Substitutions in a minibinder against bacterial isopentenyl-diphosphate Delta-isomerase

Target, isopentenyl-diphosphate Delta-isomerase: MIKDIILVDEDDQETGSESKLIVHQRALRHRAFSVFVFKKNEGQLELLLQQRHSDKYHCGGLWTNTCCGHPRPGEEVAAAGMRRLFEETGLKLDLQHKGVFHYIAKFDNGLTENEVDHVLVGWYSGEFIHPDPHEIATLNWLSVVAIQQELIEKPEQYTPWFAQALIIACQ

Starting minibinder: QSLIERFKRLLKKLAKILDSADSDDDEERRRRRRKFLRIYMRAQIILSVMLQQGKISKKEFREAFRELLRLFERFLSKFIEQ

Predicted structure:
Amino acid sequence: MIKDIILVDEDDQETGSESKLIVHQRALRHRAFSVFVFKKNEGQLELLLQQRHSDKYHCGGLWTNTCCGHPRPGEEVAAAGMRRLFEETGLKLDLQHKGVFHYIAKFDNGLTENEVDHVLVGWYSGEFIHPDPHEIATLNWLSVVAIQQELIEKPEQYTPWFAQALIIACQ
Amino acid sequence: QSLIERFKRLLKKLAKILDSADSDDDEERRRRRRKFLRIYMRAQIILSVMLQQGKISKKEFREAFRELLRLFERFLSKFIEQ
């Protein structure tokens, strides 16, 4: 199997690489990113939300930030975010690093995420959006205020990492 | 201290950050944003814990959350949406 996931220690220092399957079977700590694409619309901050495709190996059908992924060995995390954002949405945006958080979750399929998750922010200015139908069920713009209301009223419709990641994205 | 008293103190701290005079210093503005958001997250956690423990009703939770959300709206206007 290809070792395309960067392993890290608790301080985000690279310790090796491993395959995606083994990383999630053995709950190995690894580097990841979450991309947030914002715009200002009539003075309000809006986020481009993604509804995950039902075929995703976890959290299928849930709403989350614009896209997520893993940098490859030798790839800077911002560059990895730009690559994945383009693959999933066709957007080419510069991304700002806003912070990092640790995310651990066990899923019903026996797999575990153990991530050092890098939060990246980009700003939409009217570019064409071309969602990849194999990765994304739906994209939707929603104001961050409305999203906060949704997280209180309907938290089960959002991925477990989203609420914490959103706060970091607003820093 | 009770969780209700702690929640009210966090609301006051959030308001104080928003009421502070604007700064031209980018580092100071970034520090204020980070401080606000840390306190905001802490306030959300306390509010959720109070609801789970039965210390407040669902109605009281929604009212308190609306107060917290109004502060968040001011934060966005002051630091992000301008």
């Amino acid at each position: 199997m290809i070792k395309d996931i960067i392993l890290v220690d608790e301080d985000d220092q690279e310790t090796g690489s491993e395959s995606k399957l083994i990383v999630h079977q053995r709950a190995l700590r690894h580097r990841a990113f979450s991309v947030f694409v914002f715009k200002k619309n009539e003075g309000q901050l809006e986020l481009l939300l993604q509804q995950r495709h039902s075929d995703k190996y976890h959290c299928g059908g849930l709403w989350t930030n614009t896209c997520c992924g893993h940098p490859r060995p030798g790839e800077e995390v911002a560059a990895a975010g730009m690559r994945r954002l383009f693959e999933e949405t066709g957007l080419k945006l510069d991304l700002q690093h806003k912070g990092v958080f640790h995310y651990i979750a066990k899923f019903d399929n026996g797999l575990t995420e153990n991530e050092v998750d890098h939060v990246l922010v980009g700003w939409y200015s009217g570019e064409f959006i071309h969602p990849d139908p194999h990765e994304i069920a739906t994209l939707n713009w929603l104001s961050v205020v409305a999203i906060q209301q949704e997280l209180i009223e309907k938290p089960e419709q959002y991925t477990p990492w989203f609420a914490q990641a959103l706060i970091i994205a607003c820093q | 201290q009770s969780l209700i008293e702690r929640f009210k103190r966090l609301l006051k701290k959030l308001a104080k950050i928003l009421d502070s005079a604007d700064s031209d210093d980018d580092e100071e503005r970034r520090r204020r944003r980070r401080k606000f958001l840390r306190i905001y997250m802490r306030a959300q956690i306390i509010l959720s814990v109070m609801l789970q423990q039965g210390k407040i009703s669902k109605k009281e939770f929604r009212e308190a959350f609306r107060e917290l959300l109004r502060l968040f709206e001011r934060f966005l206007s002051k630091f992000i949406e301008q």

Every structure and outcome here is a prediction, with no measured affinity behind it.

1. The first design applied p.Tyr40Val/p.Phe75Val/p.Ile80Met/p.Glu81Tyr to the starting binder, the initial parent. Tyr40 had hydrogen-bonded to target Gln148 and packed against it and Ile167, while Phe75 grazed Cys170. Ile80 and Glu81 both lay against target Leu45, with hydrogen bonds to Lys40 and the Leu45 backbone, respectively. The design came out far behind in the prediction, with no reliable placement on the target. Valine lacks tyrosine's reach and hydroxyl, which may have mattered, but the substitutions could not be judged separately.

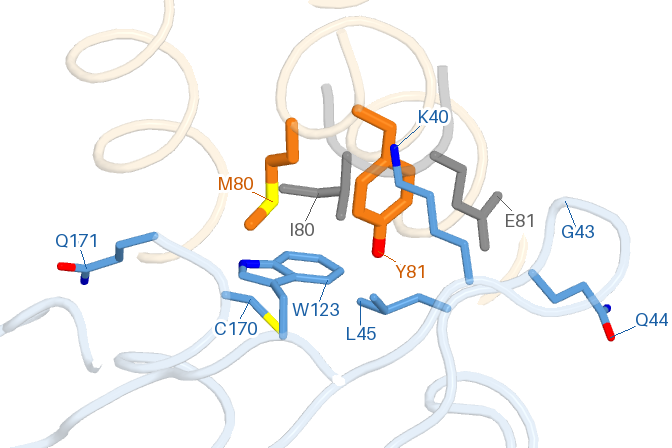
Binder p.Ile80Met/p.Glu81Tyr overlaid on the parent's pose near target Lys40, Gln44 and Leu45, with old side chains gray, new ones orange and target residues blue. Throughout, dashed lines are the polar contacts of just the one model drawn; the discussion ignores those that don't recur across predictions.

2. Next came p.Gln44Val alone, replacing a helix 2 glutamine that hydrogen-bonded to target Gln148. The prediction put it behind the parent. Val44 made no lasting contact with the target, probably because its short, nonpolar side chain could neither keep the bond nor reach another surface.

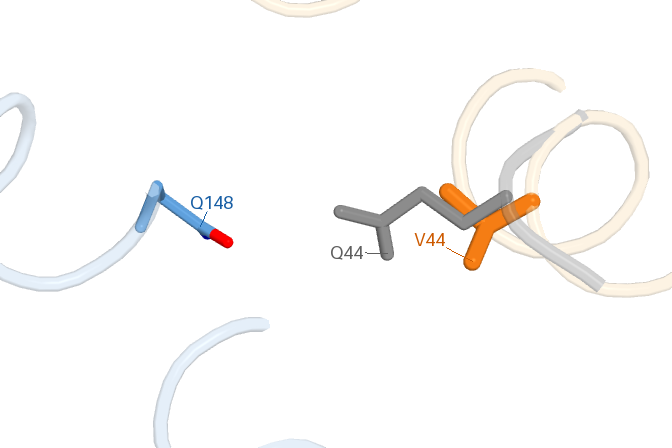
Binder p.Gln44Val beside target Gln148.

3. In helix 3, p.Phe65Leu replaced a ring that packed against target Ile152. This design came out far ahead in the prediction and became the parent. Leu65 kept that contact, and binder Gln44 now reached Ile152 too. Binder Ile80 gained target Trp123 and Cys170, while Glu81 gave up Gly43, Gln44 and its bond to the Leu45 backbone. A smaller, still hydrophobic side chain may have let the helices settle more comfortably around Ile152.

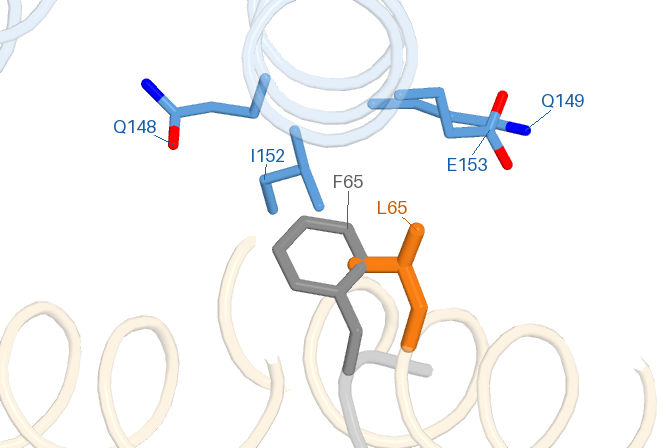
Binder p.Phe65Leu with target Gln148, Gln149, Ile152 and Glu153.

4. This design carried p.Met41Tyr/p.Leu65Ala/p.Leu76Val/p.Glu81Asn. In the parent, Met41 touched target Ile167, Leu65 touched Ile152, Leu76 lay against Leu45 and Val144, and Glu81 only brushed Trp123. It fell behind in the prediction. Tyr41 added target Ala163 and Gln164, Ala65 still met Ile152, Val76 shifted to Val145, and Asn81 bonded to the Gly43 backbone. However, binder Gln44 lost Ile152, and Ile80 lost Trp123 and Cys170. Shortening both leucines may have cost more than the new contacts returned.

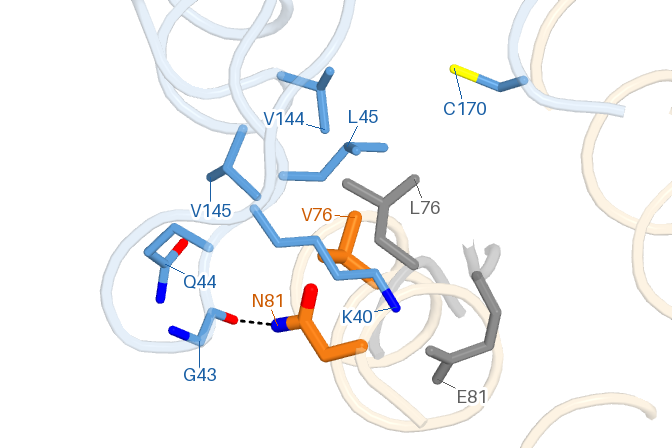
Binder p.Leu76Val/p.Glu81Asn near target Gly43, Leu45, Val144 and Val145.

5. The substitutions here were p.Leu37Val/p.Phe61Val/p.Glu73Tyr/p.Ile80Thr. Leu37 had covered target Ile167, Cys170 and Gln171, Phe61 had touched Ile152, and Glu73 had rested on Val145. Ile80 had packed against Leu45, Trp123 and Cys170, with its backbone bonded to Lys40. In the prediction the design ended far behind, and no trustworthy complex emerged. Trimming hydrophobic side chains at several separate patches was a plausible cause, though none could be singled out.

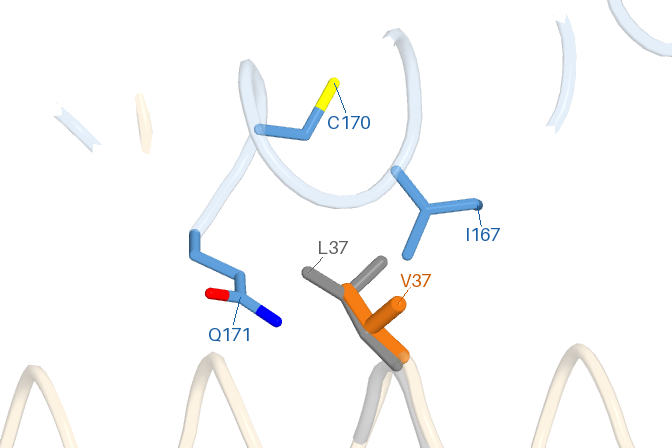
Binder p.Leu37Val superimposed on the parent's pose, with target Ile167, Cys170 and Gln171.

6. With p.Phe61Leu/p.Glu73Arg/p.Ile80Val/p.Glu81Ile, the design changed residues touching target Ile152 (Phe61), Val145 (Glu73), Leu45 and its surroundings (Ile80), and, faintly, Trp123 (Glu81). It came out about level in the prediction, so the parent stayed. Leu61 and Val80 made only light contact, but Ile81 took over the backbone bond to target Lys40 and packed against Lys40, Gln44 and Leu45, perhaps compensating. Arg73 still rested on Val145 despite the reversed charge, suggesting that this contact relied on the side chain's carbon stem.

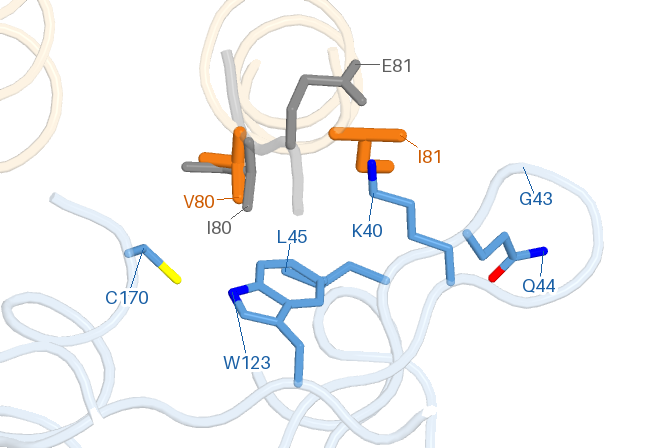
Binder p.Ile80Val/p.Glu81Ile with target Lys40, Gln44, Leu45, Trp123 and Cys170.

7. The single substitution p.Gln44Tyr replaced the glutamine that bonded to target Gln148 and, in this parent, also touched Ile152. The prediction left it far behind. Tyr44 reached target Leu151, Ile152 and Ala163 but made no bond to Gln148. Binder Met41 lost Ile167, and Ile80 lost Trp123 and Cys170. The ring apparently found a hydrophobic patch but, in these surroundings, occupied it at the expense of packing elsewhere.

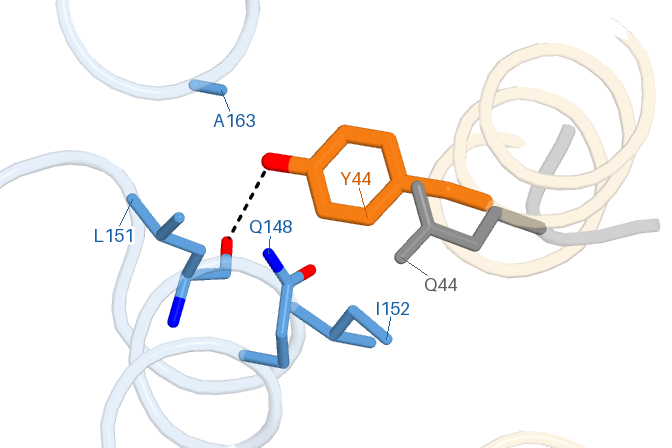
Binder p.Gln44Tyr among target Gln148, Leu151, Ile152 and Ala163.

8. The design p.Phe61Val/p.Leu69Tyr/p.Glu73Phe/p.Glu81Arg altered helix 3 and the tail. Phe61, Leu69 and Glu73 had lined one target helix at Ile152, Gln149 and Val145, respectively, and Glu81 had skimmed Trp123. It landed far behind in the prediction, without a dependable binding position. The new rings may have crowded the helix-to-helix contact, or Val61 may have been too short to cover Ile152.

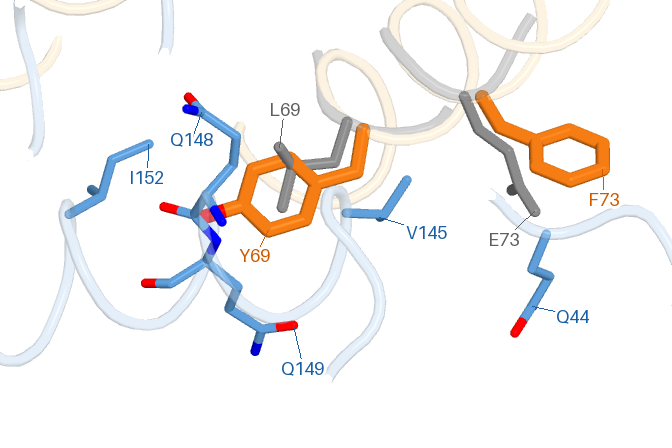
Binder p.Leu69Tyr/p.Glu73Phe overlaid on the parent's pose, with target Val145, Gln148 and Gln149.

9. In p.Leu37His/p.Gln44Thr/p.Phe61Val/p.Gln82Val, the outgoing Leu37 had packed against target Ile167, Cys170 and Gln171. Gln44 had bonded to Gln148 and shared Ile152 with Phe61, and Gln82 had touched Trp123. This combination came out far behind in the prediction and could not be placed with confidence. Histidine brought polarity to a largely hydrophobic contact, and threonine probably lacked glutamine's reach. Every design containing Val61 lost its pose, but that substitution was never tried alone.

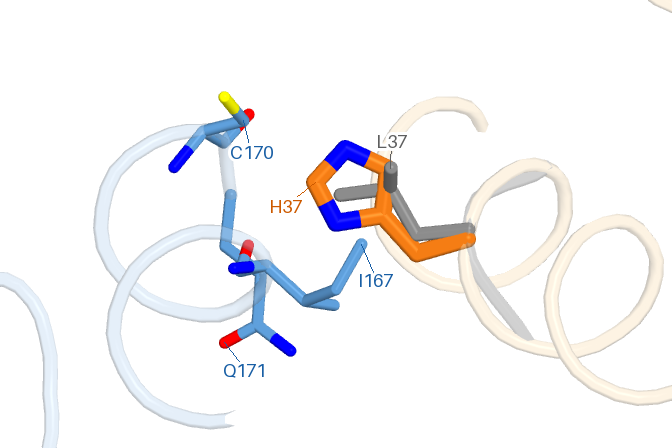
Binder p.Leu37His set on the parent's pose beside target Ile167, Cys170 and Gln171.

10. Then came p.Arg62Lys/p.Leu65Asp/p.Glu73Ile/p.Glu81Gly. Arg62 had no persistent target contact in this parent, Leu65 packed against target Ile152, Glu73 lay on Val145, and Glu81 grazed Trp123. The design trailed far behind in the prediction, again with no convincing pose. Asp65 was a reasonable suspect, since burying a carboxylate against isoleucine strips away water without supplying a polar partner, but the other substitutions could have contributed.

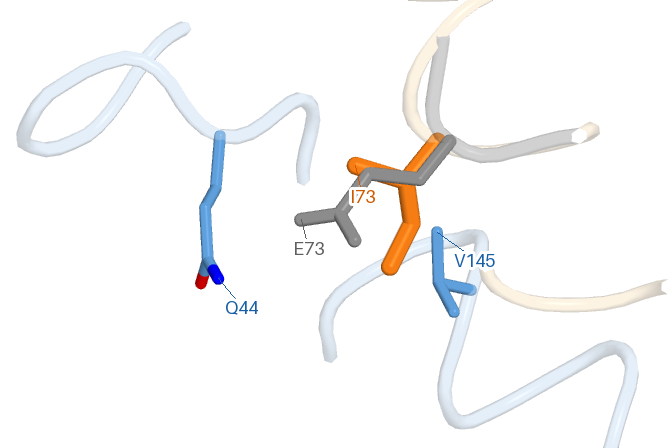
Binder p.Glu73Ile superimposed on the parent's pose near target Gln44 and Val145.

11. This design combined p.Tyr40Phe/p.Val49Thr/p.Leu65Ala/p.Leu76Val. Tyr40 had bonded to target Gln148 and packed against it and Ile167, while Val49 had no regular target contact. Leu65 had touched Ile152, and Leu76 had touched Leu45 and Val144. The prediction placed it far behind the parent. Phe40 preserved the packing but, lacking a hydroxyl, lost the bond. Ala65 still touched Ile152, Val76 kept only Leu45, and Thr49 stayed off the target. Design 4 had the same leucine substitutions and lost less ground, which hinted that the hydroxyl mattered, although the designs differed elsewhere too.

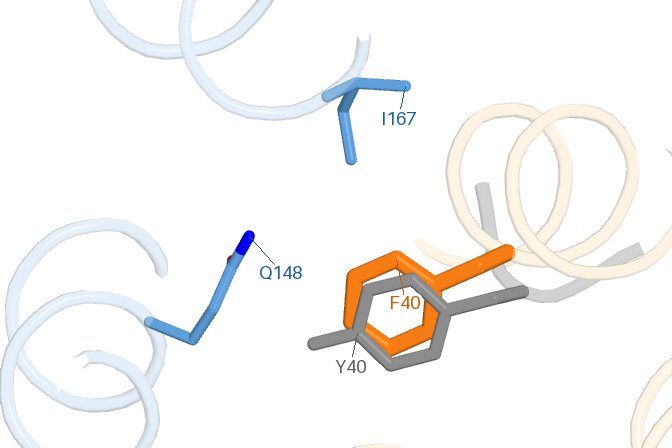
Binder p.Tyr40Phe with target Gln148 and Ile167.

12. On its own, p.Leu65Ser put a small polar residue where leucine had packed against target Ile152. It came out far behind in the prediction. Ser65 still touched Ile152, but binder Tyr40 lost both its bond and its packing with Gln148, and Arg33 lost Gln171. Removing bulk here, with nothing added nearby, seemed to shift the binder enough to disturb helix 2.

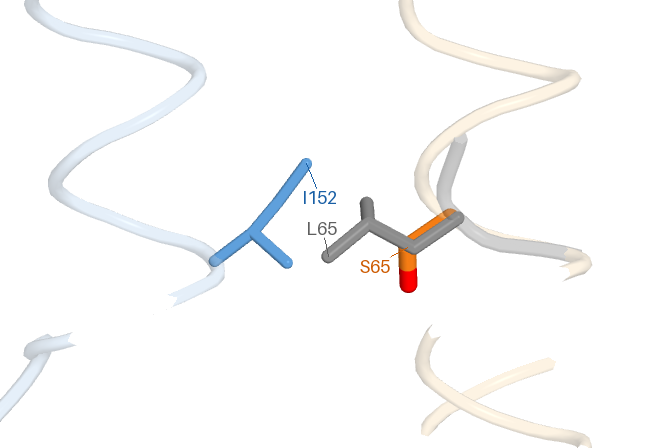
Binder p.Leu65Ser beside target Ile152, with the parent laid onto the new pose.

13. The next set was p.Arg33Asn/p.Phe61Glu/p.Phe75Val/p.Glu81Pro. Arg33 had touched target Gln171 and sat near the like-charged Lys98, and Phe61 had packed against Ile152. Phe75 and Glu81 had only brushed Cys170 and Trp123, respectively. The design finished far behind in the prediction, and its position on the target was uncertain. Any relief of charge repulsion may have been outweighed by placing glutamate against Ile152, or by losing Phe75's support within the binder.

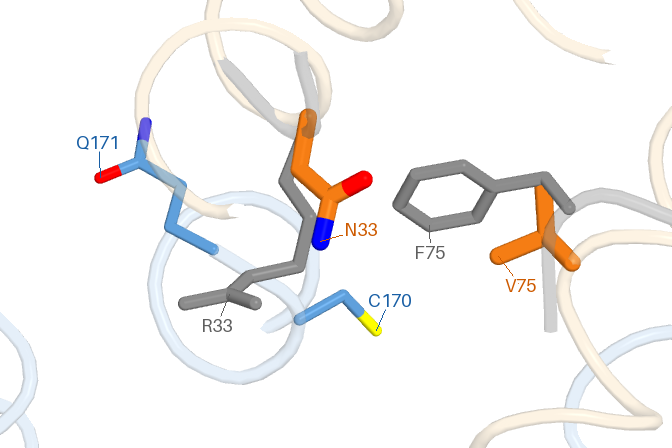
Binder p.Arg33Asn/p.Phe75Val overlaid on the parent's pose, with target Cys170 and Gln171.

14. In p.Arg34Ser/p.Arg62Ala/p.Leu76Ile/p.Gln82Val, the outgoing Arg34 had touched target Gln171, Leu76 had bridged Leu45 and Val144, and Gln82 had touched Trp123. Arg62 had no stable partner on the target. This one came out behind in the prediction. Ser34 hydrogen-bonded to target Gln171, Val82 moved to Lys40, Ala62 made no contact, and Ile76 kept only Leu45. Like valine, isoleucine at position 76 lost Val144, suggesting that branching close to the backbone fitted poorly, though this was never isolated.

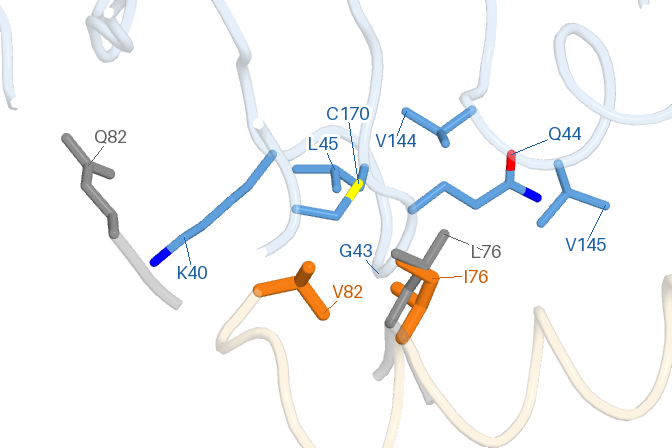
Binder p.Leu76Ile/p.Gln82Val near target Lys40, Leu45 and Val144.

15. This design carried p.Glu27Asp/p.Gln44Tyr/p.Ala64Phe/p.Leu65Ser. Glu27 and Ala64 had no steady contact with the target, Gln44 bonded to target Gln148, and both Gln44 and Leu65 touched Ile152. It came out ahead in the prediction and became the parent, even though Tyr44 and Ser65 had each fallen far behind alone. Tyr44 packed against target Leu151, Ile152 and Ala163, and now also hydrogen-bonded to the Leu151 backbone. Ser65 only grazed Ile152. Binder Met41 gained Ala163 and Gln164 and Leu69 gained Val145, while the binder's C-terminal end lost Trp123 and Cys170. Serine may have made room for the tyrosine, whose ring in turn replaced the missing bulk. Asp27 and Phe64 stayed off the target but could have affected the binder's fold, so the pair could not be given sole credit.

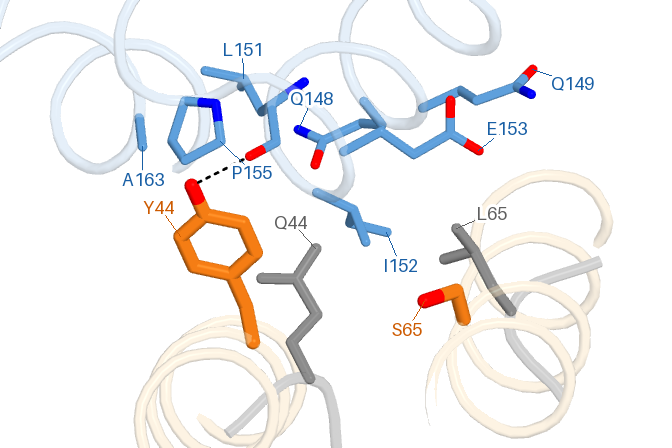
Binder p.Gln44Tyr/p.Leu65Ser with target Gln148, Leu151, Ile152 and Ala163.

16. The new parent received p.Tyr40Phe/p.Tyr44Ile/p.Phe61Tyr/p.Ser65Asn. Tyr40 had bonded to target Gln148 and Tyr44 to the Leu151 backbone, with both rings packed against the target. Phe61 had rested on Ile152, which Ser65 touched lightly. The prediction put this design far behind, with no credible pose. Removing both tyrosines' hydrogen bonds while adding polar bulk near Ile152 probably hurt, but the contributions could not be separated.

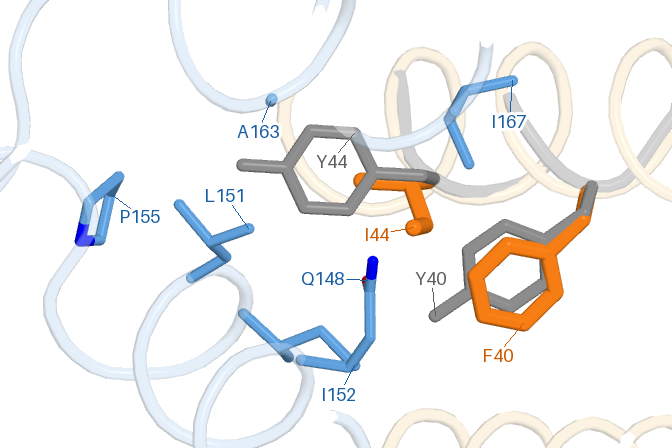
Binder p.Tyr40Phe/p.Tyr44Ile laid onto the parent's pose, with target Gln148, Leu151, Ile152 and Ile167.

The best overall was design 15, which came out far ahead of the start in the prediction and had a confidently modelled interface. Relative to the starting binder, it carried p.Glu27Asp/p.Gln44Tyr/p.Ala64Phe/p.Phe65Ser.

Final sequence: QSLIERFKRLLKKLAKILDSADSDDDDERRRRRRKFLRIYMRAYIILSVMLQQGKISKKEFREFSRELLRLFERFLSKFIEQ

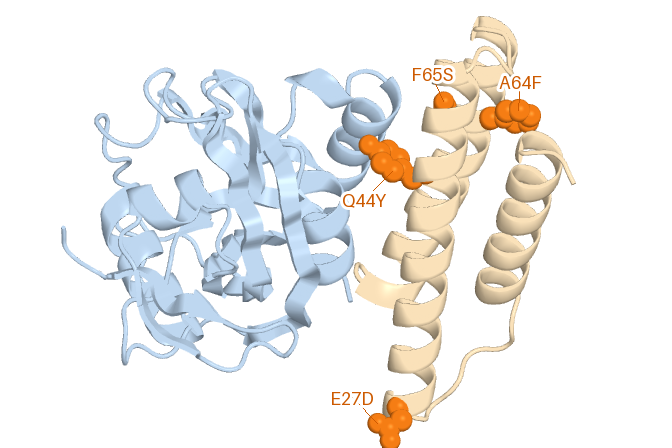
The final complex, with the target pale blue, the binder pale orange and side chains that differ from the start as orange spheres.

For this target, the predictions favored hydrophobic packing along the helices bearing Val144 to Ile152 and Ala163 to Cys170, supported by well-placed hydrogen bonds. On binder helix 2, that meant Leu37 and Met41 against target Ile167, and Tyr40 offering both a ring and a hydroxyl to Gln148. On helix 3, it meant a sizeable hydrophobic residue at 61 against target Ile152, with Leu69, Phe72 and Leu76 covering the stretch from Val144 to Gln149. Position 73 accepted a long side chain of either charge, and positions 80 and 81 tolerated some change while contact with target Lys40 and Leu45 survived.

Binder positions 44 and 65 were best chosen together. The predictions favored glutamine with leucine or, better still, tyrosine with serine in the company of Asp27 and Phe64. They disfavored valine at 44, and either Tyr44 or Ser65 introduced alone. On weaker evidence from combined substitutions, they also argued against acidic residues facing target Ile152, removing the Tyr40 hydroxyl, valine at 37 or 61, and valine or isoleucine at 76.